# Stepwise editing of a minibinder against a Vibrio DUF4174 protein

The target was a DUF4174 domain-containing protein from Vibrio. Its site comprised one face of a helix, adjacent strands and nearby loops.

Target sequence: MKTTLAALLVTLMTSGTTIASDEAPSDKVNSLVDYNWKNRIFLIQEPASSAKVIQALTDDSKAVNERDVIWFVVGKDSIASNQAGPLSDSLKSQVKSSFTNRSRQTILIGKDGGIKSRTDEFDLDQLYKQIDAMPMRKREIEKERRH

Starting 94-residue minibinder: DEEEESYEFDPNPYYSLVQFIQEEGASEENIEVLKKLIKKVEKKIKELEKKIIKEIEGEKDEERIRRRVQLLERLKRFLEKLKKLLKKFEKKLQ

This is the structural model for those sequences.
């Protein structure tokens, strides 16, 4: 009878006076694919040094933002990110499921949604070097210089 | 008249770091991060106080002064939160 309950709930929602939902002005991110062609992604699992990683990313936010990077650092009980607003449950689940069975991992996802590297260590300078070698990044730098 | 605005320290991204640390709990690593952040915020408070004094003594842009004073008060409240959290964590690791 789960299907019958779901149909009743949908009907009730469409007949209510709450049609003016505040959800309409916000483009919530529900999946990593929502970042495609907009952002590069760092997915980071560093159990012993998560706060140091977050601090490094935050301290270097100009260089991070210039490369259009959205990052996620997965701790035991929480996920930190530079994504604005609360993280959706579906996004959190996808971030957690992206890691292989290793205790430490750093994953770089390009703007095309493809995994560009998986490493056992977080190395921010190496991540920047990898990004800056990408053809799309070189075109972005050239476009910004023409302004 | 176009103003060349220097980057002002924004504490907002660091609130996420602190929330993460609170949720994960006390550890030597988290204490080290808190101490480093406290030093950074203390430095930014001193820098901002100097900017406010120079602006009051020279060109008096009332709106910019008001914005900087509001930021200063936020940084002082943030510093108090960091110091309390550090003290709590240091007690837990005794």
């Amino acid at each position: 009878m789960k299907t019958t309950l779901a149909a009743l709930l949908v009907t009730l929602m469409t007949s209510g006076t709450t049609i003016a939902s505040d959800e309409a002005p916000s483009d919530k991110v529900n999946s990593l694919v929502d970042y495609n062609w907009k952002n590069r992604i760092f997915l980071i699992q560093e159990p012993a040094s998560s706060a140091k990683v977050i601090q490094a990313l935050t301290d270097d936010s100009k260089a991070v933002n210039e490369r259009d990077v959205i990052w996620f650092v997965v701790g035991k009980d929480s996920i930190a990110s530079n994504q604005a607003g609360p993280l959706s449950d579906s996004l959190k689940s996808q971030v957690k499921s992206s890691f292989t069975n290793r205790s430490r991992q750093t994953i770089l996802i390009g703007k095309d949604g493809g995994i560009k590297s998986r490493t056992d260590e977080f190395d921010l300078d190496q991540l920047y070097k990898q990004i800056d070698a990408m053809p799309m990044r070189k075109r972005e730098i050239e476009k910004e210089r023409r302004h | 008249d176009e103003e060349e605005e220097s980057y002002e320290f924004d504490p907002n991204p660091y609130y996420s770091l602190v929330q993460f640390i609170q949720e994960e709990g006390a550890s030597e690593e988290n204490i080290e991060v808190l101490k480093k952040l406290i030093k950074k915020v203390e430095k930014k408070i001193k820098e901002l106080e100097k900017k406010i004094i120079k602006e009051i003594e020279g060109e008096k842009d009332e709106e910019r002064i008001r914005r900087r004073v509001q930021l200063l008060e936020r940084l002082k409240r943030f510093l108090e939160k960091l110091k309390k959290l550090l003290k709590k964590f240091e007690k837990k690791l005794q």

All structures and outcomes were computed predictions rather than measurements. Each step edited the best binder so far, termed the reference.

## Step 1: L17E, E24Y

Binder Leu17 lay against target Ala51, Ile54 and Gln55, while binder Glu24 hydrogen-bonded to the target's Lys76–Ser78 loop backbone. The edits were predicted to compromise affinity severely. In a shifted pose, binder Glu17 lost target Ala51, and binder Tyr24 bonded only to target Lys76. Burying a charge and loosening the loop may both have contributed.

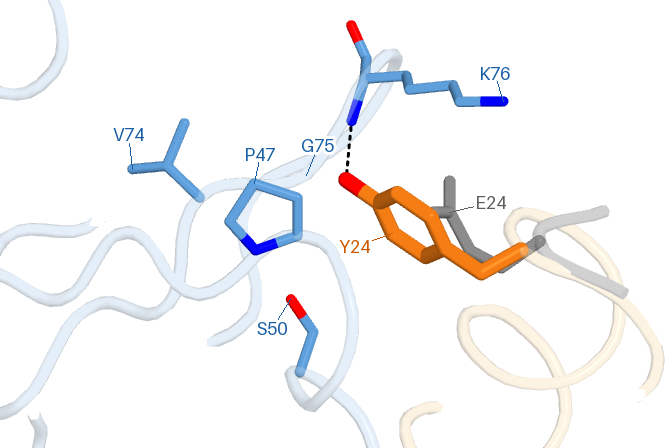
E24Y near target Pro47, Gly75 and Lys76, with the old side chain overlaid in gray, the new in orange and target residues in blue. Only one of the repeated predictions is pictured each time, with dashes for its possible hydrogen bonds; the text follows the consensus of the predictions, so the two can differ.

## Step 2: Y14M, E29R, E32K, L37M

Binder Tyr14 contacted target Thr58 and Asp59, binder Glu29 and Glu32 met target Lys52, and binder Leu37 grazed target Gln55. The set was predicted to underperform the reference by far. No reliable pose emerged, possibly because two new positive charges repelled that lysine.

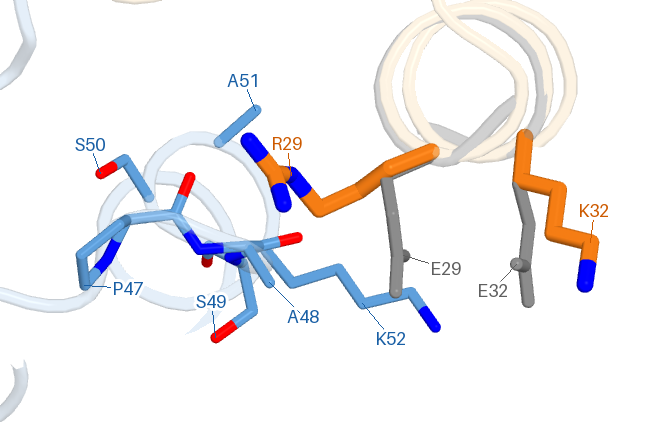
E29R and E32K on the reference pose, near target Pro47–Lys52.

## Step 3: Y14F, L17I, E24V, E29L

Binder Tyr14, Leu17 and Glu29 lined the target helix, and binder Glu24 held the loop. The variant showed a large loss in computed affinity. The pose moved, binder Phe14 disengaged and binder Val24 made no loop hydrogen bonds, suggesting that hydrocarbon could not replace these polar anchors.

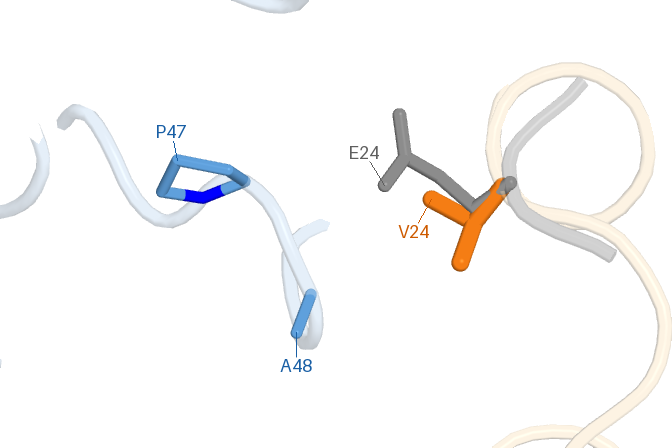
E24V near target Pro47 and Ala48, with the old binder overlaid.

## Step 4: E49S, I56M

Binder Glu49 and Ile56, in helix 3, had no persistent target contact. In the model, the variant behaved much like the reference, which was retained. Both replacements also stayed off the interface.

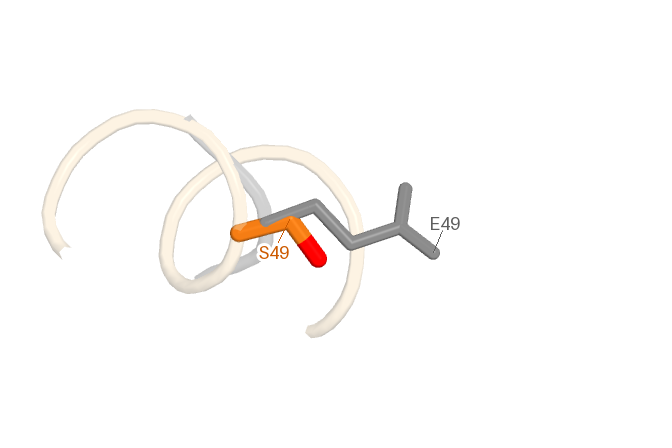
E49S, with no target residue nearby.

## Step 5: I31V, F89Y

Binder Ile31 (helix 3) and Phe89 (helix 4) lay outside the interface. Predicted binding was judged roughly equivalent, and the edits were not kept. Neither new residue engaged the target, although binder Pro13 settled against target Thr58.

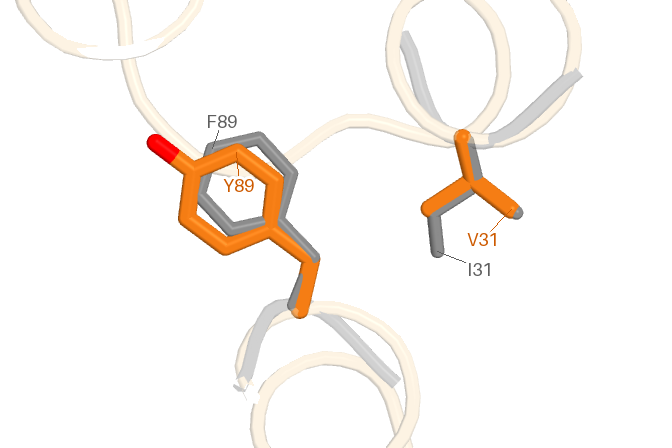
I31V and F89Y, with the old binder overlaid and no target residue nearby.

## Step 6: V33I, K40H

Binder Val33 nestled among target Ala51, Lys52 and Gln55, and binder Lys40 formed a salt bridge with target Asp59. The pair sharply reduced modelled affinity, and the binder could not be placed reliably. Isoleucine may have crowded a snug contact, while the shorter, mostly neutral histidine was unlikely to preserve the bridge.

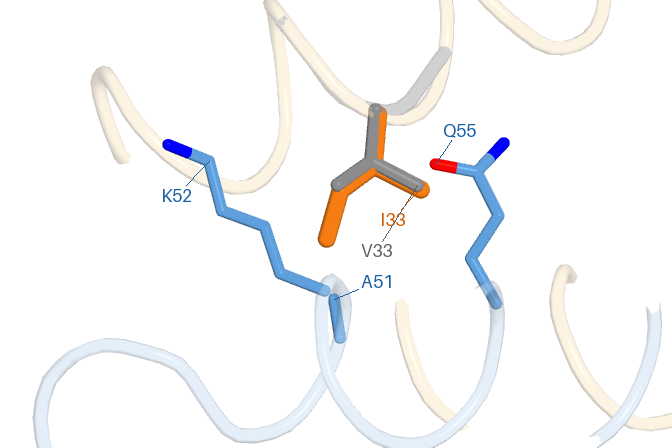
V33I on the reference pose, near target Ala51, Lys52 and Gln55.

## Step 7: Y14Q, L37N

Binder Tyr14 rested on target Thr58 and hydrogen-bonded to target Asp59; binder Leu37 skimmed target Gln55. This set fell far below the reference in predicted binding. The pose shifted, with binder Asn37 bonding to target Gln55 and binder Gln14 only brushing target Thr58. The new bond apparently could not offset the lost tyrosine contacts.

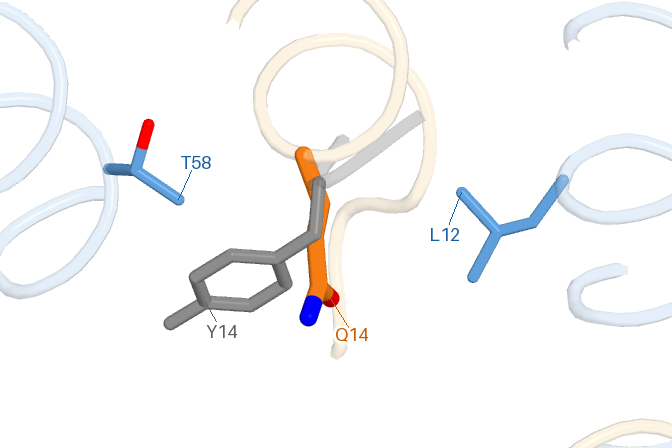
Y14Q near target Leu12 and Thr58, with the old binder overlaid.

## Step 8: P13L, I56M

Binder Pro13, in helix 2, lightly touched target Thr58, while binder Ile56 had no stable target partner. The variant gained predicted affinity and became the reference. Binder Leu13 only grazed target Thr58 and Ser61, and binder Met56 remained off the interface, so these contacts did not explain the gain.

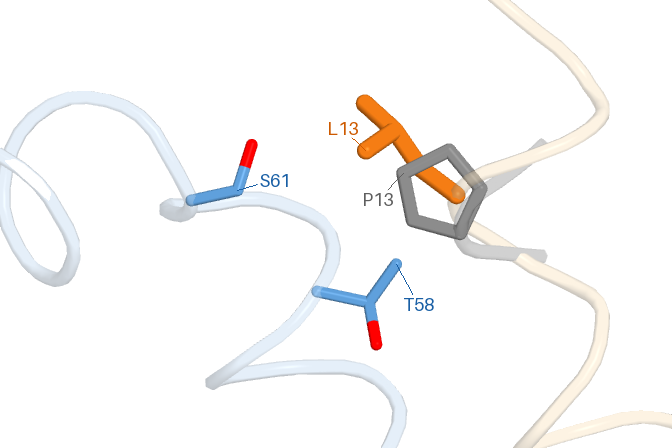
P13L near target Thr58 and Ser61, with the old binder overlaid.

## Step 9: F20Y, E29S, K36L, L75F

Binder Phe20 sat among target Ser50, Ile54, Gly75, Ser78 and Ala80, and binder Glu29 hydrogen-bonded to the target's Ser50–Lys52 backbone. Binder Lys36 brushed target Gln55; binder Leu75 was outside the interface. The variant was modelled as a much poorer binder. In a shifted pose, binder Tyr20 bonded to target Ser50, but binder Ser29 lost the backbone bonds. Serine was probably too short to cap the target helix, and the tyrosine hydroxyl may have displaced the ring.

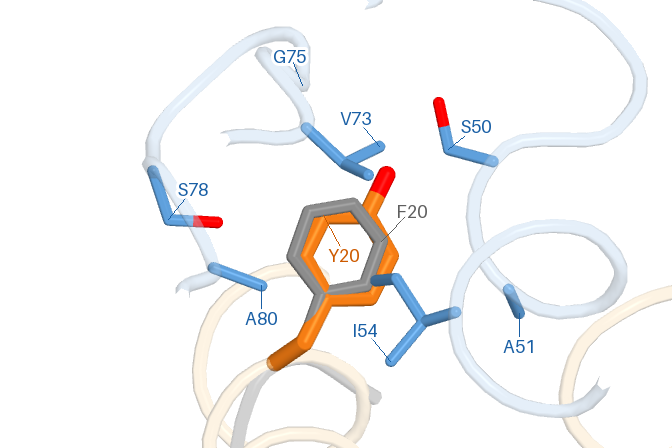
F20Y among target Ser50, Ile54, Gly75 and Ala80.

## Step 10: P11V, L17N, F20V, E29N

Binder Leu17 and Phe20 covered target Ile54, binder Glu29 capped the target helix, and binder Pro11 grazed target Leu9. Computed binding was judged far worse. No dependable pose was found, plausibly because a polar residue at 17 and a smaller one at 20 eroded the hydrophobic centre.

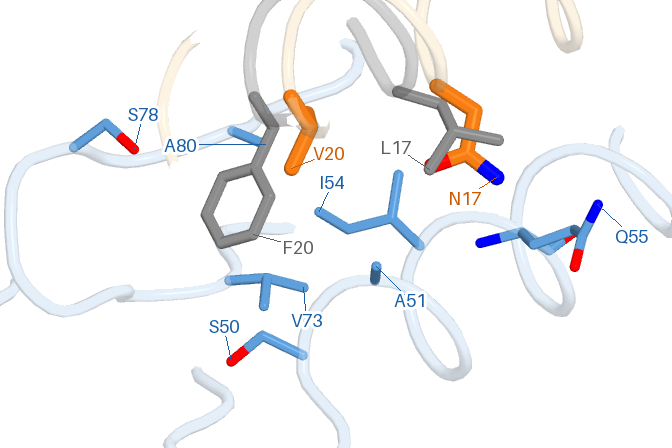
F20V and L17N on the reference pose, near target Ala51, Ile54 and Ala80.

## Step 11: N12I, F20S, V33Y, K36V

Binder Phe20 and Val33 pressed against the target helix. Binder Asn12 skimmed target Leu5 and Leu9, as binder Lys36 did target Gln55. The edits greatly weakened predicted affinity and left the pose uncertain. Serine may have opened a cavity, while tyrosine may have overfilled valine's space.

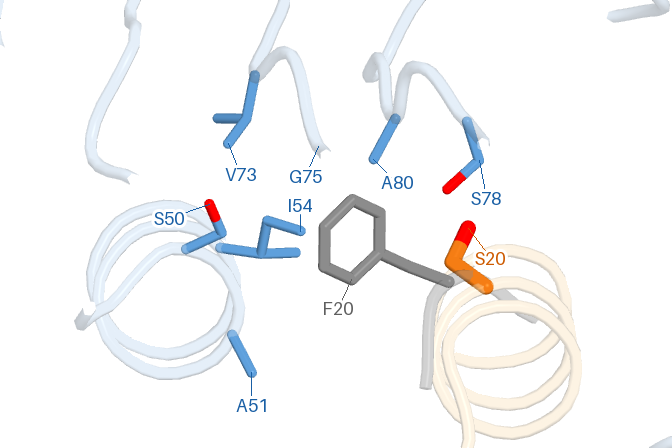
F20S on the reference pose, near target Ile54, Val73 and Ala80.

## Step 12: Y15I, E24R

Binder Tyr15 touched target Met13, and binder Glu24 gripped the loop despite the nearby negative charge of target Asp77. The pair was predicted to trail the reference by a wide margin. The pose shifted, binder Ile15 lost contact and binder Arg24 only skirted the loop. Accepting hydrogen bonds there seemed more important than complementing the aspartate's charge.

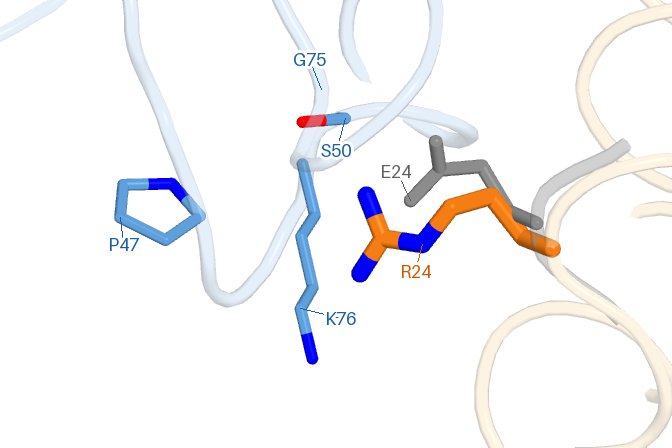
E24R near target Pro47, Gly75 and Lys76, with the old binder overlaid.

## Step 13: E5D, L17M, E32F, K40N

Binder Leu17 lay on the target helix, and binder Glu32 paired with target Lys52. Binder Lys40 now scarcely reached target Asp59; binder Glu5 was off the interface. A large loss in affinity was predicted. The binder docked differently, with its Met17 against target Ile54, Thr58 and Trp71 and its Phe32 on target Gln55. Leucine's shape and the salt bridge may have helped set the original orientation.

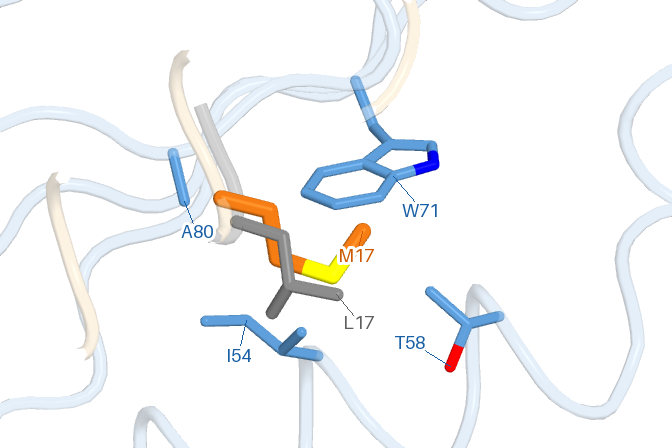
L17M near target Ile54, Thr58 and Trp71, with the old binder overlaid.

## Step 14: Y14F, S16E

Binder Tyr14 hydrogen-bonded to target Asp59, and binder Ser16 to the backbone of target Ser81. The variant behaved as a weaker binder in the model. Both bonds vanished as the pose moved. Removing two hydroxyls was a plausible cause, although their effects were not separated.

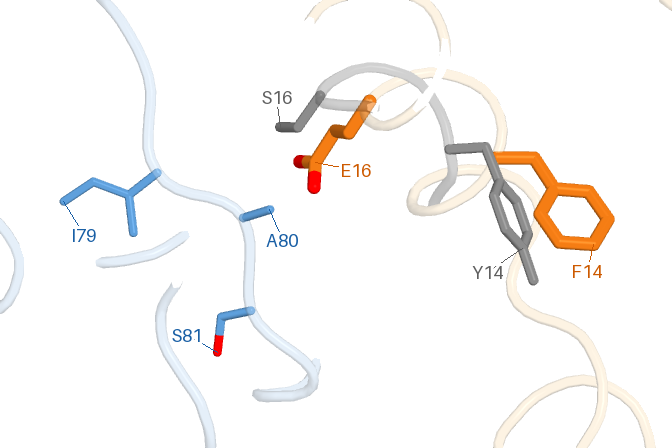
S16E and Y14F with target Ile79–Ser81 and the old binder overlaid.

## Step 15: S16P, K36S, E59G, E73I

Binder Ser16 bonded to target Ser81, and binder Lys36 grazed target Gln55. Binder Glu59 (loop) and Glu73 (helix 4) made no lasting target contact. Predicted binding was judged better, and the variant became the reference. Binder Ser36 hydrogen-bonded to target Gln55, while binder Pro16 lightly met target Trp71, Ala80 and Ser81. The short hydroxyl side chain may have suited the glutamine amide, but no edit was isolated.

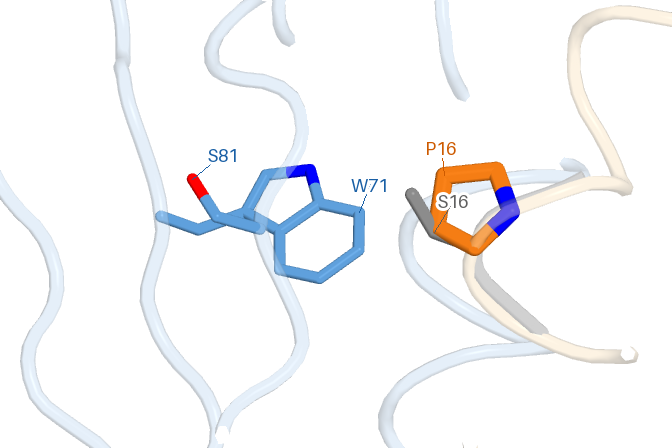
S16P near target Trp71 and Ser81.

## Step 16: E49S, Q94A

Neither binder Glu49 nor its terminal Gln94 engaged the target. The edits left expected affinity essentially unchanged and were not kept. As the replacements also lacked steady contacts, the interface was probably undisturbed.

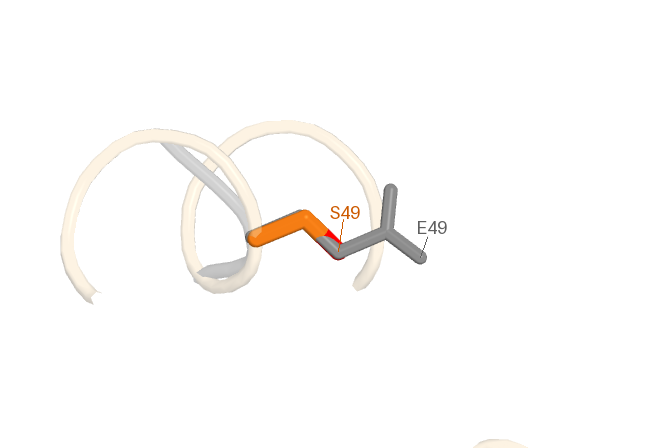
E49S, with the old binder overlaid and no target residue nearby.

## Step 17: L17I, F20S, E23Q, E24D

Binder Leu17 and Phe20 covered target Ile54, while binder Glu23 and Glu24 met target Ser78. The set greatly underperformed the reference in predicted binding. Binder Gln23 and Asp24 still engaged the loop, but binder Ile17 lost target Ala51, and binder Ser20 offered only a hydrogen bond to target Ser78. Polar contacts apparently could not replace the lost packing.

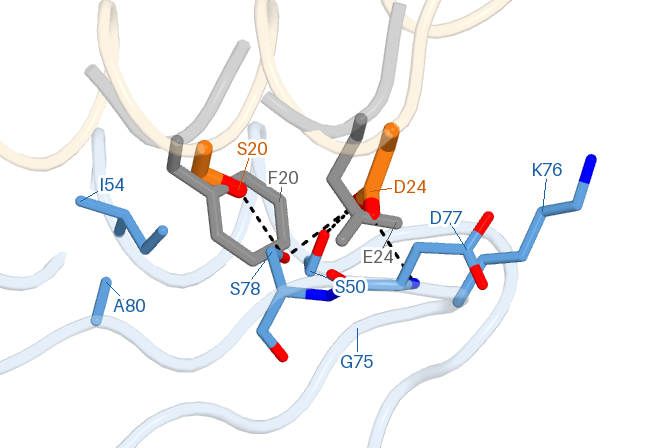
E24D and F20S near target Ser50, Ile54 and Gly75–Ser78.

## Final design and interface preferences

The best design came from step 15. It carried P13L, S16P, K36S, I56M, E59G and E73I, had a confidently modelled interface and was predicted to bind better than the start.

Final sequence: DEEEESYEFDPNLYYPLVQFIQEEGASEENIEVLKSLIKKVEKKIKELEKKIIKEMEGGKDEERIRRRVQLLIRLKRFLEKLKKLLKKFEKKLQ

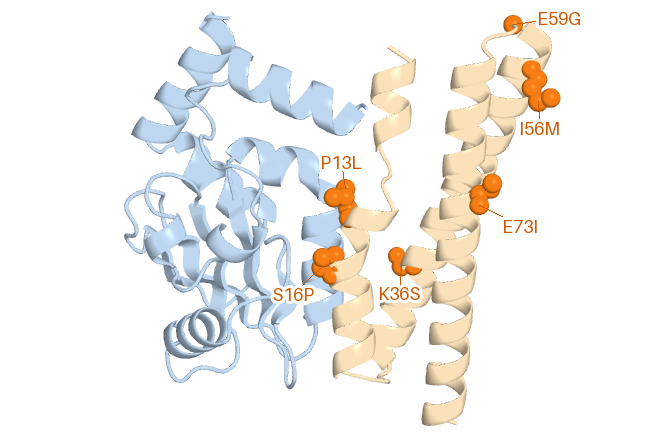
The final complex, with the target pale blue, the binder pale orange and side chains changed from the start as orange spheres.

The predictions favored a hydrophobic centre of binder Leu17, Phe20, Ile21 and a compact Val33 over target Ala51 and Ile54. Around it they favored carboxylates at binder positions 24 and 29, facing the backbone of the target's loop and helix start, and a tyrosine at binder position 14 for target Asp59. Binder Glu32 and Lys40 supplied opposite charges to target Lys52 and Asp59, and the small, polar binder Ser36 met target Gln55.

Because edits came in groups, these preferences remained inferences. Gains came from sets confined to the rim and beyond. The predictions disfavored sets that shrank the central residues or made them polar, enlarged binder Val33, replaced binder Tyr14, or removed the negative charge at binder position 24, 29 or 32.